# Mutating a nanobody against a gammaproteobacterial inner membrane protein

The target is an inner membrane protein from Gammaproteobacteria: MKLKNYVGDLNGGSLLIAETRIIASVQLEKLSEEQWKQRIVKDNILQKKSAQTSLRFANVIRKRLKAMGDIYTQALLDVSDRAYVQLLLAGFIVQSPIIADFMREWLAEAKRTYKPAISAHAWGDFIQDRSRVFPVLADYSEATQKKMGSNVIKALVDAGYLNSSRQRQLQVVYLLPEVIATLRQINKQELIAVMECTQ

Starting nanobody, numbered sequentially rather than by an antibody scheme: QVQLVESGGGLVQAGGSLRLSCAASGSIYGIVIVGWYRQAPGKERELVAAIYRYSNKTYYADSVKGRFTISRDNAKNTVYLQMNSLKPEDTAVYYCAAGGSFRNLNYWGQGTQVTVSS

Predicted structure:
């Protein structure tokens, strides 16, 4: 796996809970690029202060939706709000597979060893460990590594794996039946064990 | 976590007009579509009109086309149903419903009575 595909996009945003259903509804309309840009910029459907911010968020989400496909995109609109957040994490992991390794090696390991929390340094320690396989990870600035960590930790808090960004207390997550069904339908069932922290 | 509050119902003579409002508050990320449904006594609840919050798409039941107009004000998180040329057959409780799709209308208002006298 190439490094750019492994890291994906950890800086463009976390789960983007407020934005993704908006973009999902528009994505299913199959707009031209010109129509897309008009919705994002001129119509400002994401209600951001700048066109640059709107385009950045919209493009991150469009890439996630394209990678997961139309069945996933429709499911984001159809499922409960709790299932919606779990499916957003699945899409974030597919976009940035490095997240799955963090979950296996820090979250699942902490659960197996009955640790109550992960440390404030967990992401930094994980990146340092991963740089032994991908030395270029060490070339990210401290600010970039901190933003990556903040986005991943926020996603895990929002999806219920951690109680807060500050305390980082581990919580048990079981995927909702509609999440499991969607992941199987799109042939992403390997994510189930990762997201339930069983592998 | 989303609340929908309808207003604007009442009694009106046949041929008259009413404007219904549906104001949404709370965590609105789950709201992509807003619809008006109605239920007359002894009848099933039926879709009257719907609007997408982030496009120009609208839907109307055949029985109201040309008479009712649905619109939105996203700054106020409010959807309106302008009902013109009202008929006694339009008498019903009108409900605002909202969600991510027609398969996910998780939020419903309490309803507002519309009564059209002959």
């Amino acid at each position: 796996m190439k490094l750019k595909n492994y890291v994906g996009d950890l800086n463009g945003g976390s789960l983007l809970i407020a934005e993704t259903r908006i973009i999902a509804s528009v994505q299913l309309e199959k707009l031209s690029e010109e129509q897309w840009k008009q919705r994002i910029v001129k119509d400002n459907i994401l209600q951001k202060k700048s066109a640059q911010t709107s385009l950045r968020f919209a493009n991150v989400i469009r890439k996630r939706l394209k990678a997961m496909g139309d069945i996933y995109t429709q499911a984001l609109l159809d499922v409960s709000d709790r299932a919606y957040v779990q499916l957003l994490l699945a899409g974030f992991i597919v976009q940035s597979p490095i997240i799955a390794d963090f979950m296996r090696e820090w979250l699942a390991e902490a659960k197996r060893t009955y640790k109550p929390a992960i440390s404030a340094h967990a992401w930094g320690d994980f990146i340092q460990d991963r740089s032994r396989v991908f030395p270029v990870l060490a070339d990210y600035s401290e600010a970039t590594q901190k933003k990556m960590g903040s986005n991943v930790i926020k996603a895990l808090v929002d999806a219920g794996y951690l109680n807060s960004s500050r305390q980082r207390q581990l919580q048990v997550v079981y995927l909702l039946p509609e999440v499991i069904a969607t992941l199987r339908q799109i042939n992403k069932q390997e994510l189930i064990a990762v997201m339930e922290c069983t592998q | 976590q989303v609340q929908l509050v309808e207003s604007g119902g009442g009694l009106v003579q046949a041929g008259g007009s009413l404007r219904l409002s549906c104001a949404a508050s709370g965590s609105i990320y789950g709201i992509v579509i807003v619809g008006w449904y109605r239920q007359a006594p002894g009848k099933e609840r039926e879709l009257v009109a719907a609007i997408y919050r982030y496009s120009n798409k609208t839907y109307y039941a055949d029985s109201v086309k040309g008479r009712f107009t649905i619109s939105r004000d996203n700054a106020k998180n409010t959807v309106y149903l302008q009902m013109n040329s009202l008929k006694p057959e339009d008498t019903a409780v009108y409900y605002c419903a909202a969600g991510g799709s027609f398969r996910n209308l998780n939020y419903w208002g309490q309803g507002t009575q519309v009564t059209v006298s002959s």

All structures and outcomes here were computed, and none was measured in an assay.

## Positions 57 and 103 and the CDR1 loop

The first mutant was K57R/R103K, and its predicted binding moved upward relative to the starting design. In the binder's CDR2, K57 had only grazed target E29, whereas R57 lay against L28 and E29 and hydrogen-bonded to Q74. In CDR3, R103 had formed a salt bridge with target D78. K103 paired with E178 instead, while contacting D78 and V79 and making a backbone-to-backbone hydrogen bond with D78.

The pose also shifted, bringing binder Y29 onto target I22 and L46 and costing binder S101 its hydrogen bond to D78. Both mutations kept a positive charge, so reach and shape probably mattered, though neither can be credited alone. This mutant became the running best.

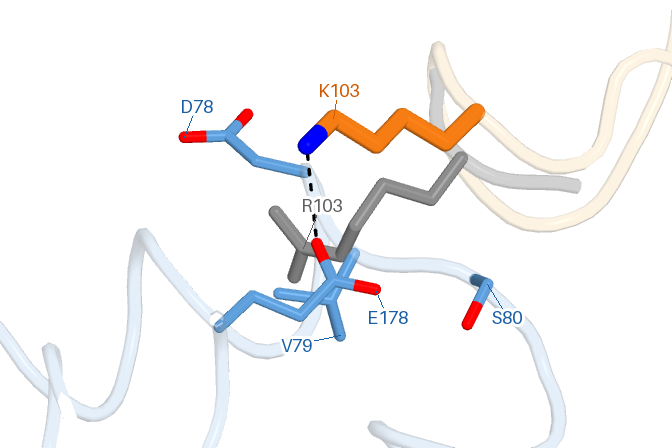
R103K near target D78, V79, S80 and E178, with the old binder laid onto the new pose (old side chain gray, new one orange, target residues blue). Dashes in these pictures mark polar contacts in a single prediction; only those that persist from model to model count as bonds in the text.

Next came I33L/R57W, and predicted affinity was sharply reduced. Binder I33, in CDR1, had been in marginal contact with target L77, while R57 had engaged L28, E29 and Q74. The mutant could not be placed reliably, so there were no new contacts to read. Trading a flexible, charged hydrogen-bond donor for a rigid indole was a plausible cause, but I33L may have contributed. Neither was kept.

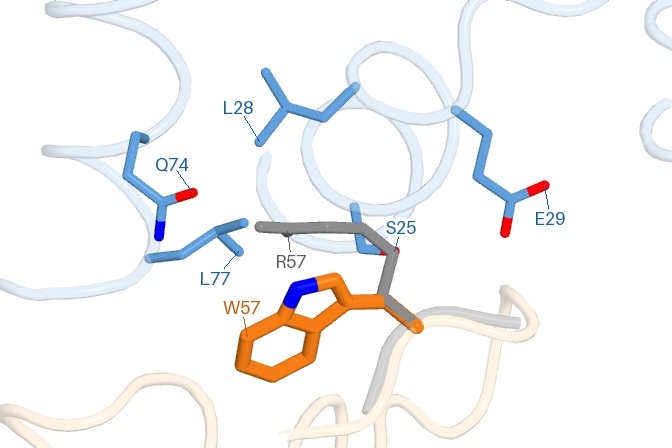
R57W laid onto the earlier pose, with target S25, L28, E29, Q74 and L77.

With Y29N/S101K, binding was expected to fall far below the running best. The ring of binder Y29 had rested against target A18, I22, L46 and Q47, and the residue had hydrogen-bonded to the L46 backbone. Binder S101 had sat against L77 and D78, bonding to R21 and the V79 backbone. No dependable pose emerged, and the pair was dropped. Asparagine offers little nonpolar surface, and lysine might have crowded its site, so either could have been responsible.

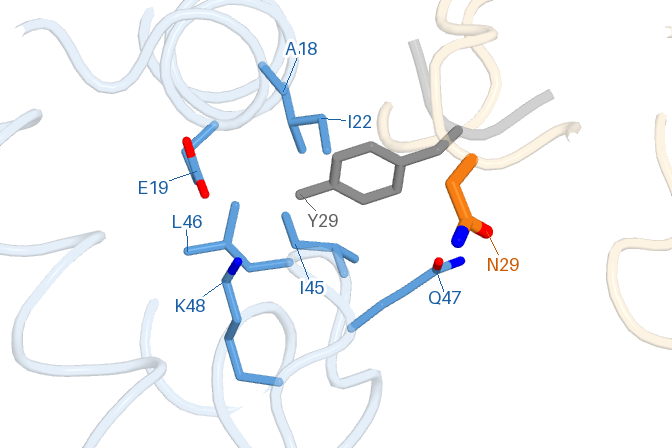
Y29N among target A18, E19, I22, I45, L46, Q47 and K48.

## CDR3 against target R21 and residues 77 to 81

S101A was predicted to be neutral for binding. Alanine still touched target D78 but gave up the L77 contact and the hydrogen bonds to R21 and V79. Those bonds apparently added little net benefit, as can happen when polar groups are equally well satisfied by water. The running best retained serine.

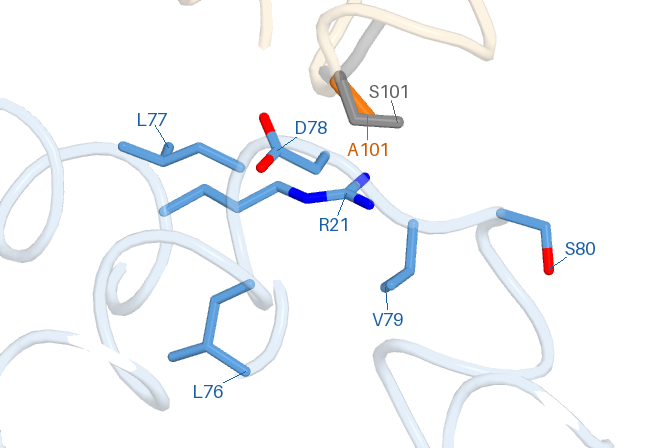
S101A beside target R21, L76, L77, D78, V79 and S80.

After N104A, modelled binding rose above the running best. Binder N104 had contacted target S80 and D81, hydrogen-bonding to both the side chain and backbone of D81. A104 merely brushed R21, V79 and D81, and binder R57 lost contact with L28. These losses do not explain the gain, although the asparagine may have cost more to desolvate or accommodate than its bonds repaid. N104A was carried forward.

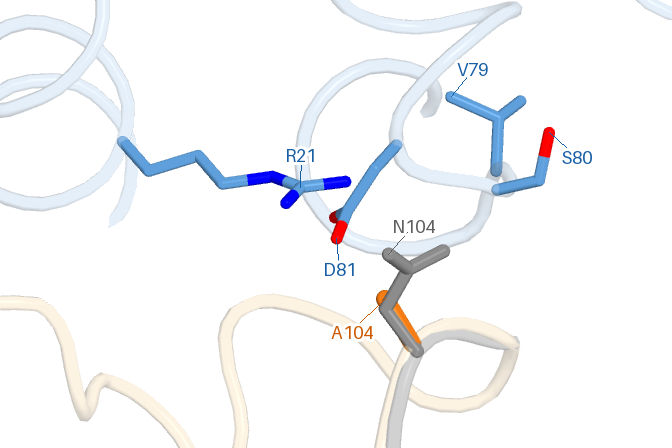
N104A with target R21, V79, S80 and D81.

When S101K was tried alone, computed affinity was greatly reduced. Serine had fitted among target R21, L77, D78 and V79, but the lysine mutant had no trustworthy pose and was discarded. Since alanine had been tolerated, excess length was a likely problem, perhaps compounded by repulsion from R21. S101K could therefore have accounted for the Y29N/S101K result, leaving the effect of Y29N unknown.

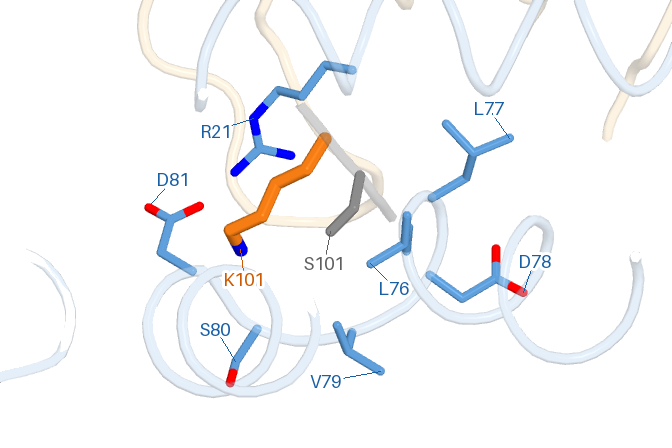
S101K with target R21, L76, L77, D78, V79, S80 and D81.

## Side chains across the CDR loops

The Y29L mutant was expected to bind about as well as the running best. Leucine preserved the CDR1 contacts with target A18, I22, L46 and Q47 but not the hydrogen bond to the L46 backbone. Elsewhere, binder Y52 left L77, and binder S55 and S101 lost their bonds to target E29 and R21, respectively. Covering this largely nonpolar patch seemed to be enough, without an aromatic ring or hydroxyl. Y29 stayed.

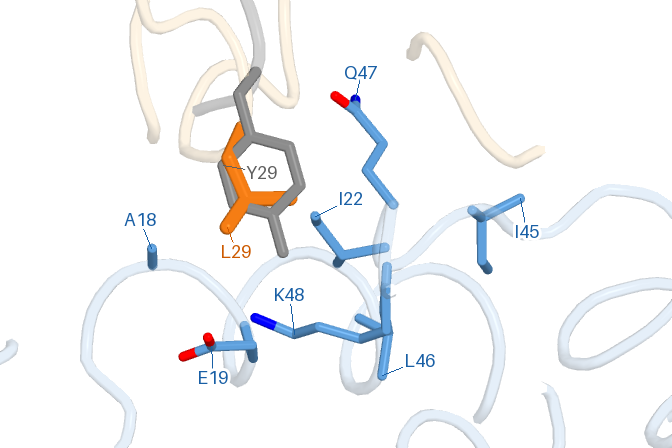
Y29L against target A18, E19, I22, I45, L46, Q47 and K48.

S55N, in CDR2, was strongly unfavorable for predicted binding. Both serine and asparagine touched and hydrogen-bonded to target E29, so the local contacts do not account for it. The pose shifted, however: binder Y29 lost A18, I22 and its bond to L46, and returned to I17, D81 and Y84, target residues it had touched in the starting design. Fitting the larger amide may have displaced the whole binder. Serine was kept.

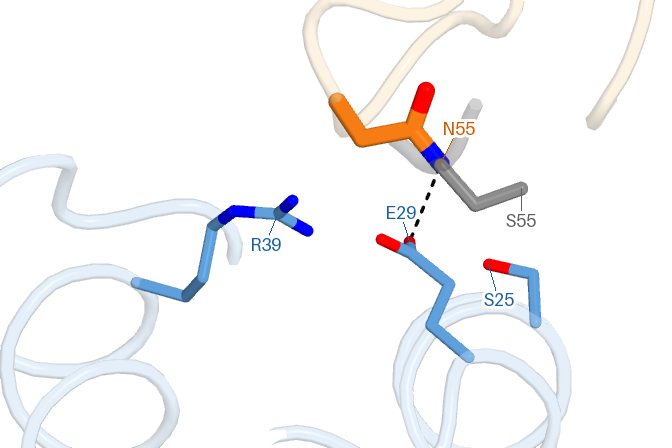
S55N near target S25, E29 and R39.

Back in CDR3, S101N sent modelled binding steeply downward. Serine's contacts with target R21, L77, D78 and V79 gave way to an uncertain pose, and the mutant was dropped. Asparagine is uncharged and can hydrogen-bond, so size was the simplest explanation for the whole series: serine and alanine seemed to fit where asparagine and lysine did not.

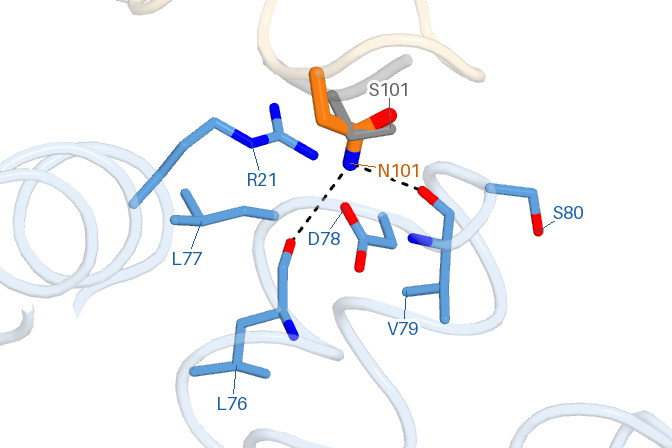
S101N beside target R21, L76, L77, D78, V79 and S80.

Predicted affinity after R57I was much lower. In the running best, binder R57 hydrogen-bonded to target Q74, which the shorter, nonpolar isoleucine side chain cannot do. The mutant could not be positioned with confidence, but this lone mutation suggested that arginine's reach, charge or hydrogen bonding mattered. R57 remained.

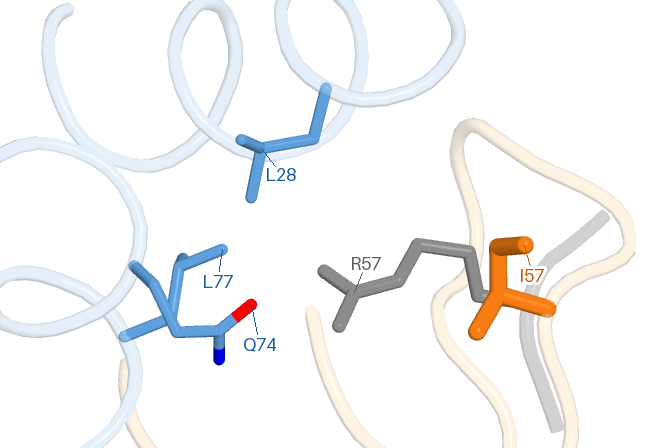
R57I laid onto the earlier pose, with target L28, Q74 and L77.

For Y29F/K103M, binding was expected to decrease greatly relative to the running best. Phenylalanine removed the hydroxyl from binder Y29, which had bonded to the target L46 backbone, and methionine removed the charge that paired K103 with target E178. There was no reliable pose to inspect. The tolerance of Y29L pointed toward the lost salt bridge, but K103M was never tested alone. Both were set aside.

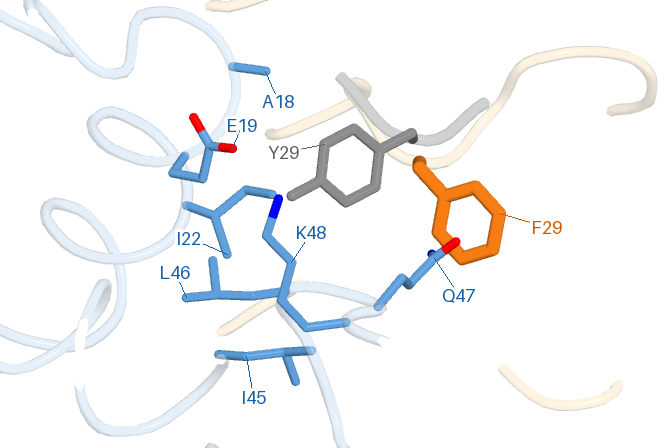
Y29F laid onto the earlier pose, with target A18, E19, I22, I45, L46, Q47 and K48.

## CDR2 and CDR1 along the target helix bearing S25

Y52N was favorable for binding in the prediction. Binder Y52 had leaned on target L77, whereas N52 hydrogen-bonded to S25. Binder S55 also came against S25 but lost its bond to target E29, while binder V32 left I22 and S101 lost its bond to R21. A compact amide suits a serine hydroxyl and may have let CDR2 settle more comfortably on the helix. Y52N joined the running best.

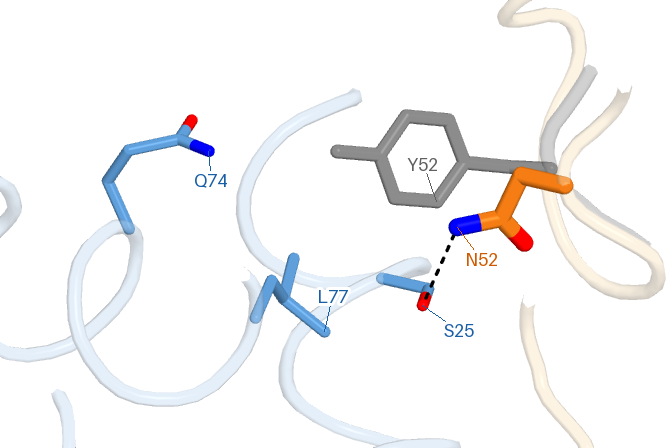
Y52N with target S25, Q74 and L77.

With S55D, computed binding moved far downward. Binder S55 had been lying against target S25 and E29, and the mutant gave no credible pose. Aspartate would put a negative charge beside E29, but neutral asparagine had also fared badly here. Limited room could explain both results, with repulsion as an added penalty. S55D was not adopted.

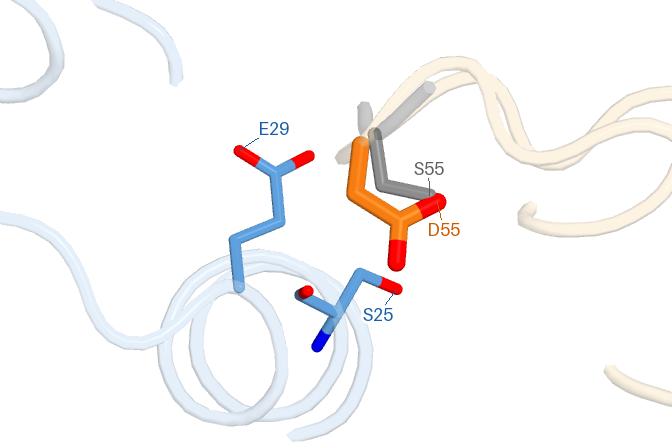
S55D laid onto the earlier pose, with target S25 and E29.

Modelled affinity after G30R/R57T was heavily reduced. Binder G30 had only skimmed target A18 and I22, while R30 formed a salt bridge with D81. T57 hydrogen-bonded to target E29 in place of arginine's contacts with L28 and Q74. The pose shifted, drawing binder Y29 off I22 and L46 and onto I17. The new polar contacts apparently did not make up for those losses, though the two mutations' effects cannot be separated. Neither was retained.

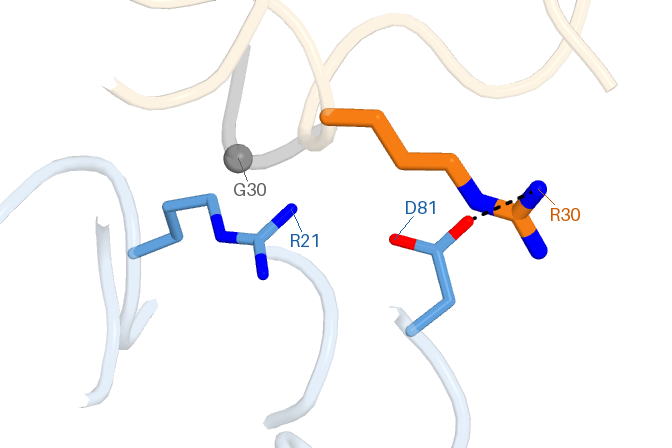
G30R near target R21 and D81, with the old binder laid onto the new pose.

## Around target R21 and D81

The G100A mutant was expected to bind far more weakly than the running best. The backbone of binder G100, in CDR3, had hydrogen-bonded to target R21, whereas alanine simply pressed against that residue. Binder V32 also lost R21, S101 lost D78, and N106 lost its bond to D81. The added methyl may have crowded R21 or disfavored a loop conformation open to glycine, which was kept.

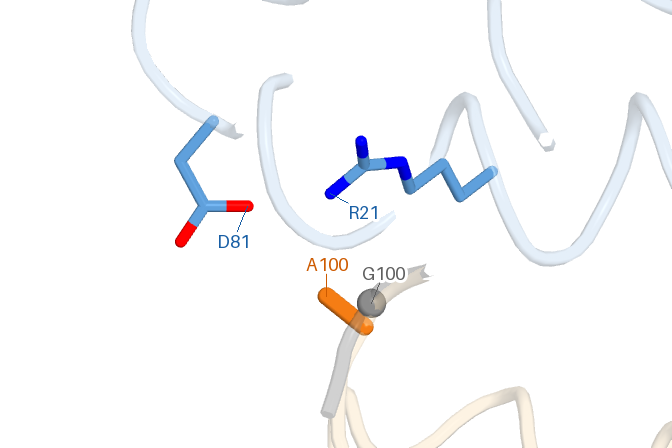
G100A beside target R21 and D81.

N106R came out neutral for predicted binding. Binder N106, further along CDR3, had hydrogen-bonded to target D81. Arginine made only glancing contact with it and formed no salt bridge despite the opposite charge. The original bond thus seemed dispensable, and the running best was left unchanged.

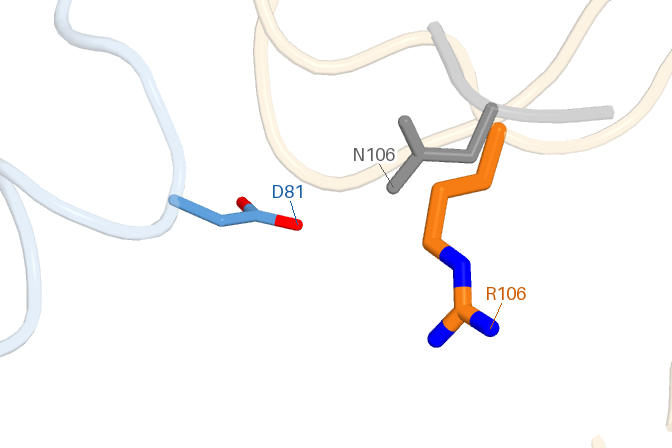
N106R with target D81.

After R57W/A104W, modelled binding dropped far below the running best. Binder R57 had contacted target L28 and bonded to Q74, while A104 had scarcely reached R21, V79 and D81. The mutant had no convincing pose and was rejected. Losing arginine would fit the R57I result, but a bulky indole at 104 could also have obstructed CDR3.

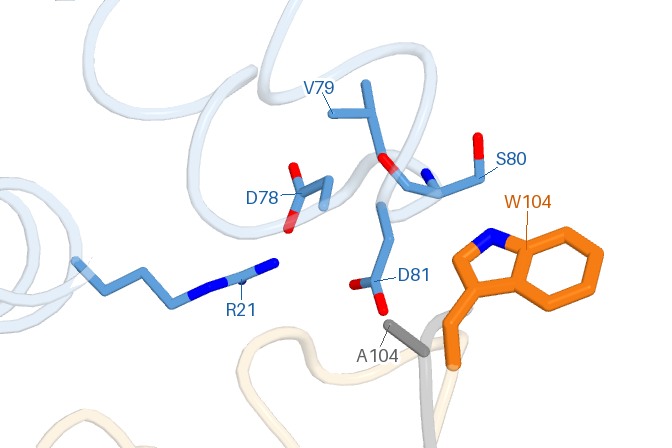
A104W among target R21, D78, V79, S80 and D81.

## The whole interface

The best design overall carried Y52N/K57R/R103K/N104A. It was predicted to bind far better than the starting nanobody, and its interface was modelled with confidence.

Final sequence: QVQLVESGGGLVQAGGSLRLSCAASGSIYGIVIVGWYRQAPGKERELVAAINRYSNRTYYADSVKGRFTISRDNAKNTVYLQMNSLKPEDTAVYYCAAGGSFKALNYWGQGTQVTVSS

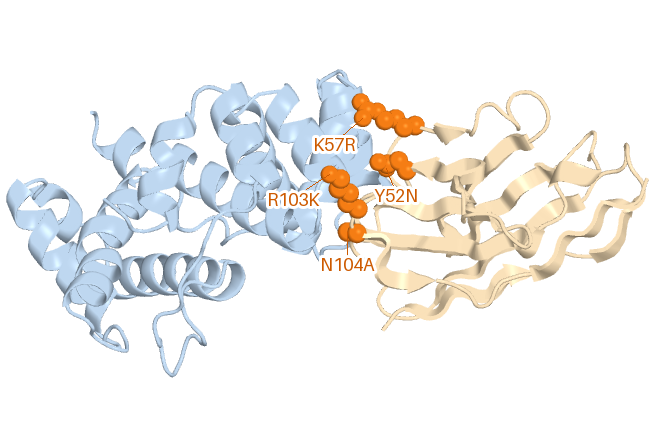
The final complex, with the target pale blue, the binder pale orange and side chains that differ from the start as orange spheres.

In CDR1, the predictions favor a sizeable hydrophobic side chain at binder position 29, tyrosine or leucine, covering target A18, I22, L46 and Q47. In CDR2, they favor asparagine at 52 facing target S25, a small serine at 55, and arginine at 57 reaching Q74. Binder V32 on R21 and Y54 on I22 and I45 also form part of the interface, but were never varied.

In CDR3, they favor glycine at 100 beside target R21, serine or alanine at 101, and alanine at 104. Lysine at 103, paired with target E178, looks useful, although it was only changed alongside other mutations. Position 106 accepts asparagine or arginine.

The predictions argue against enlarging binder positions 55, 100 or 101, replacing R57 with an uncharged residue, or pulling position 29 off its nonpolar patch. An extra hydrogen bond or salt bridge appears to be worth less here than side chains that let the loops sit together against the target.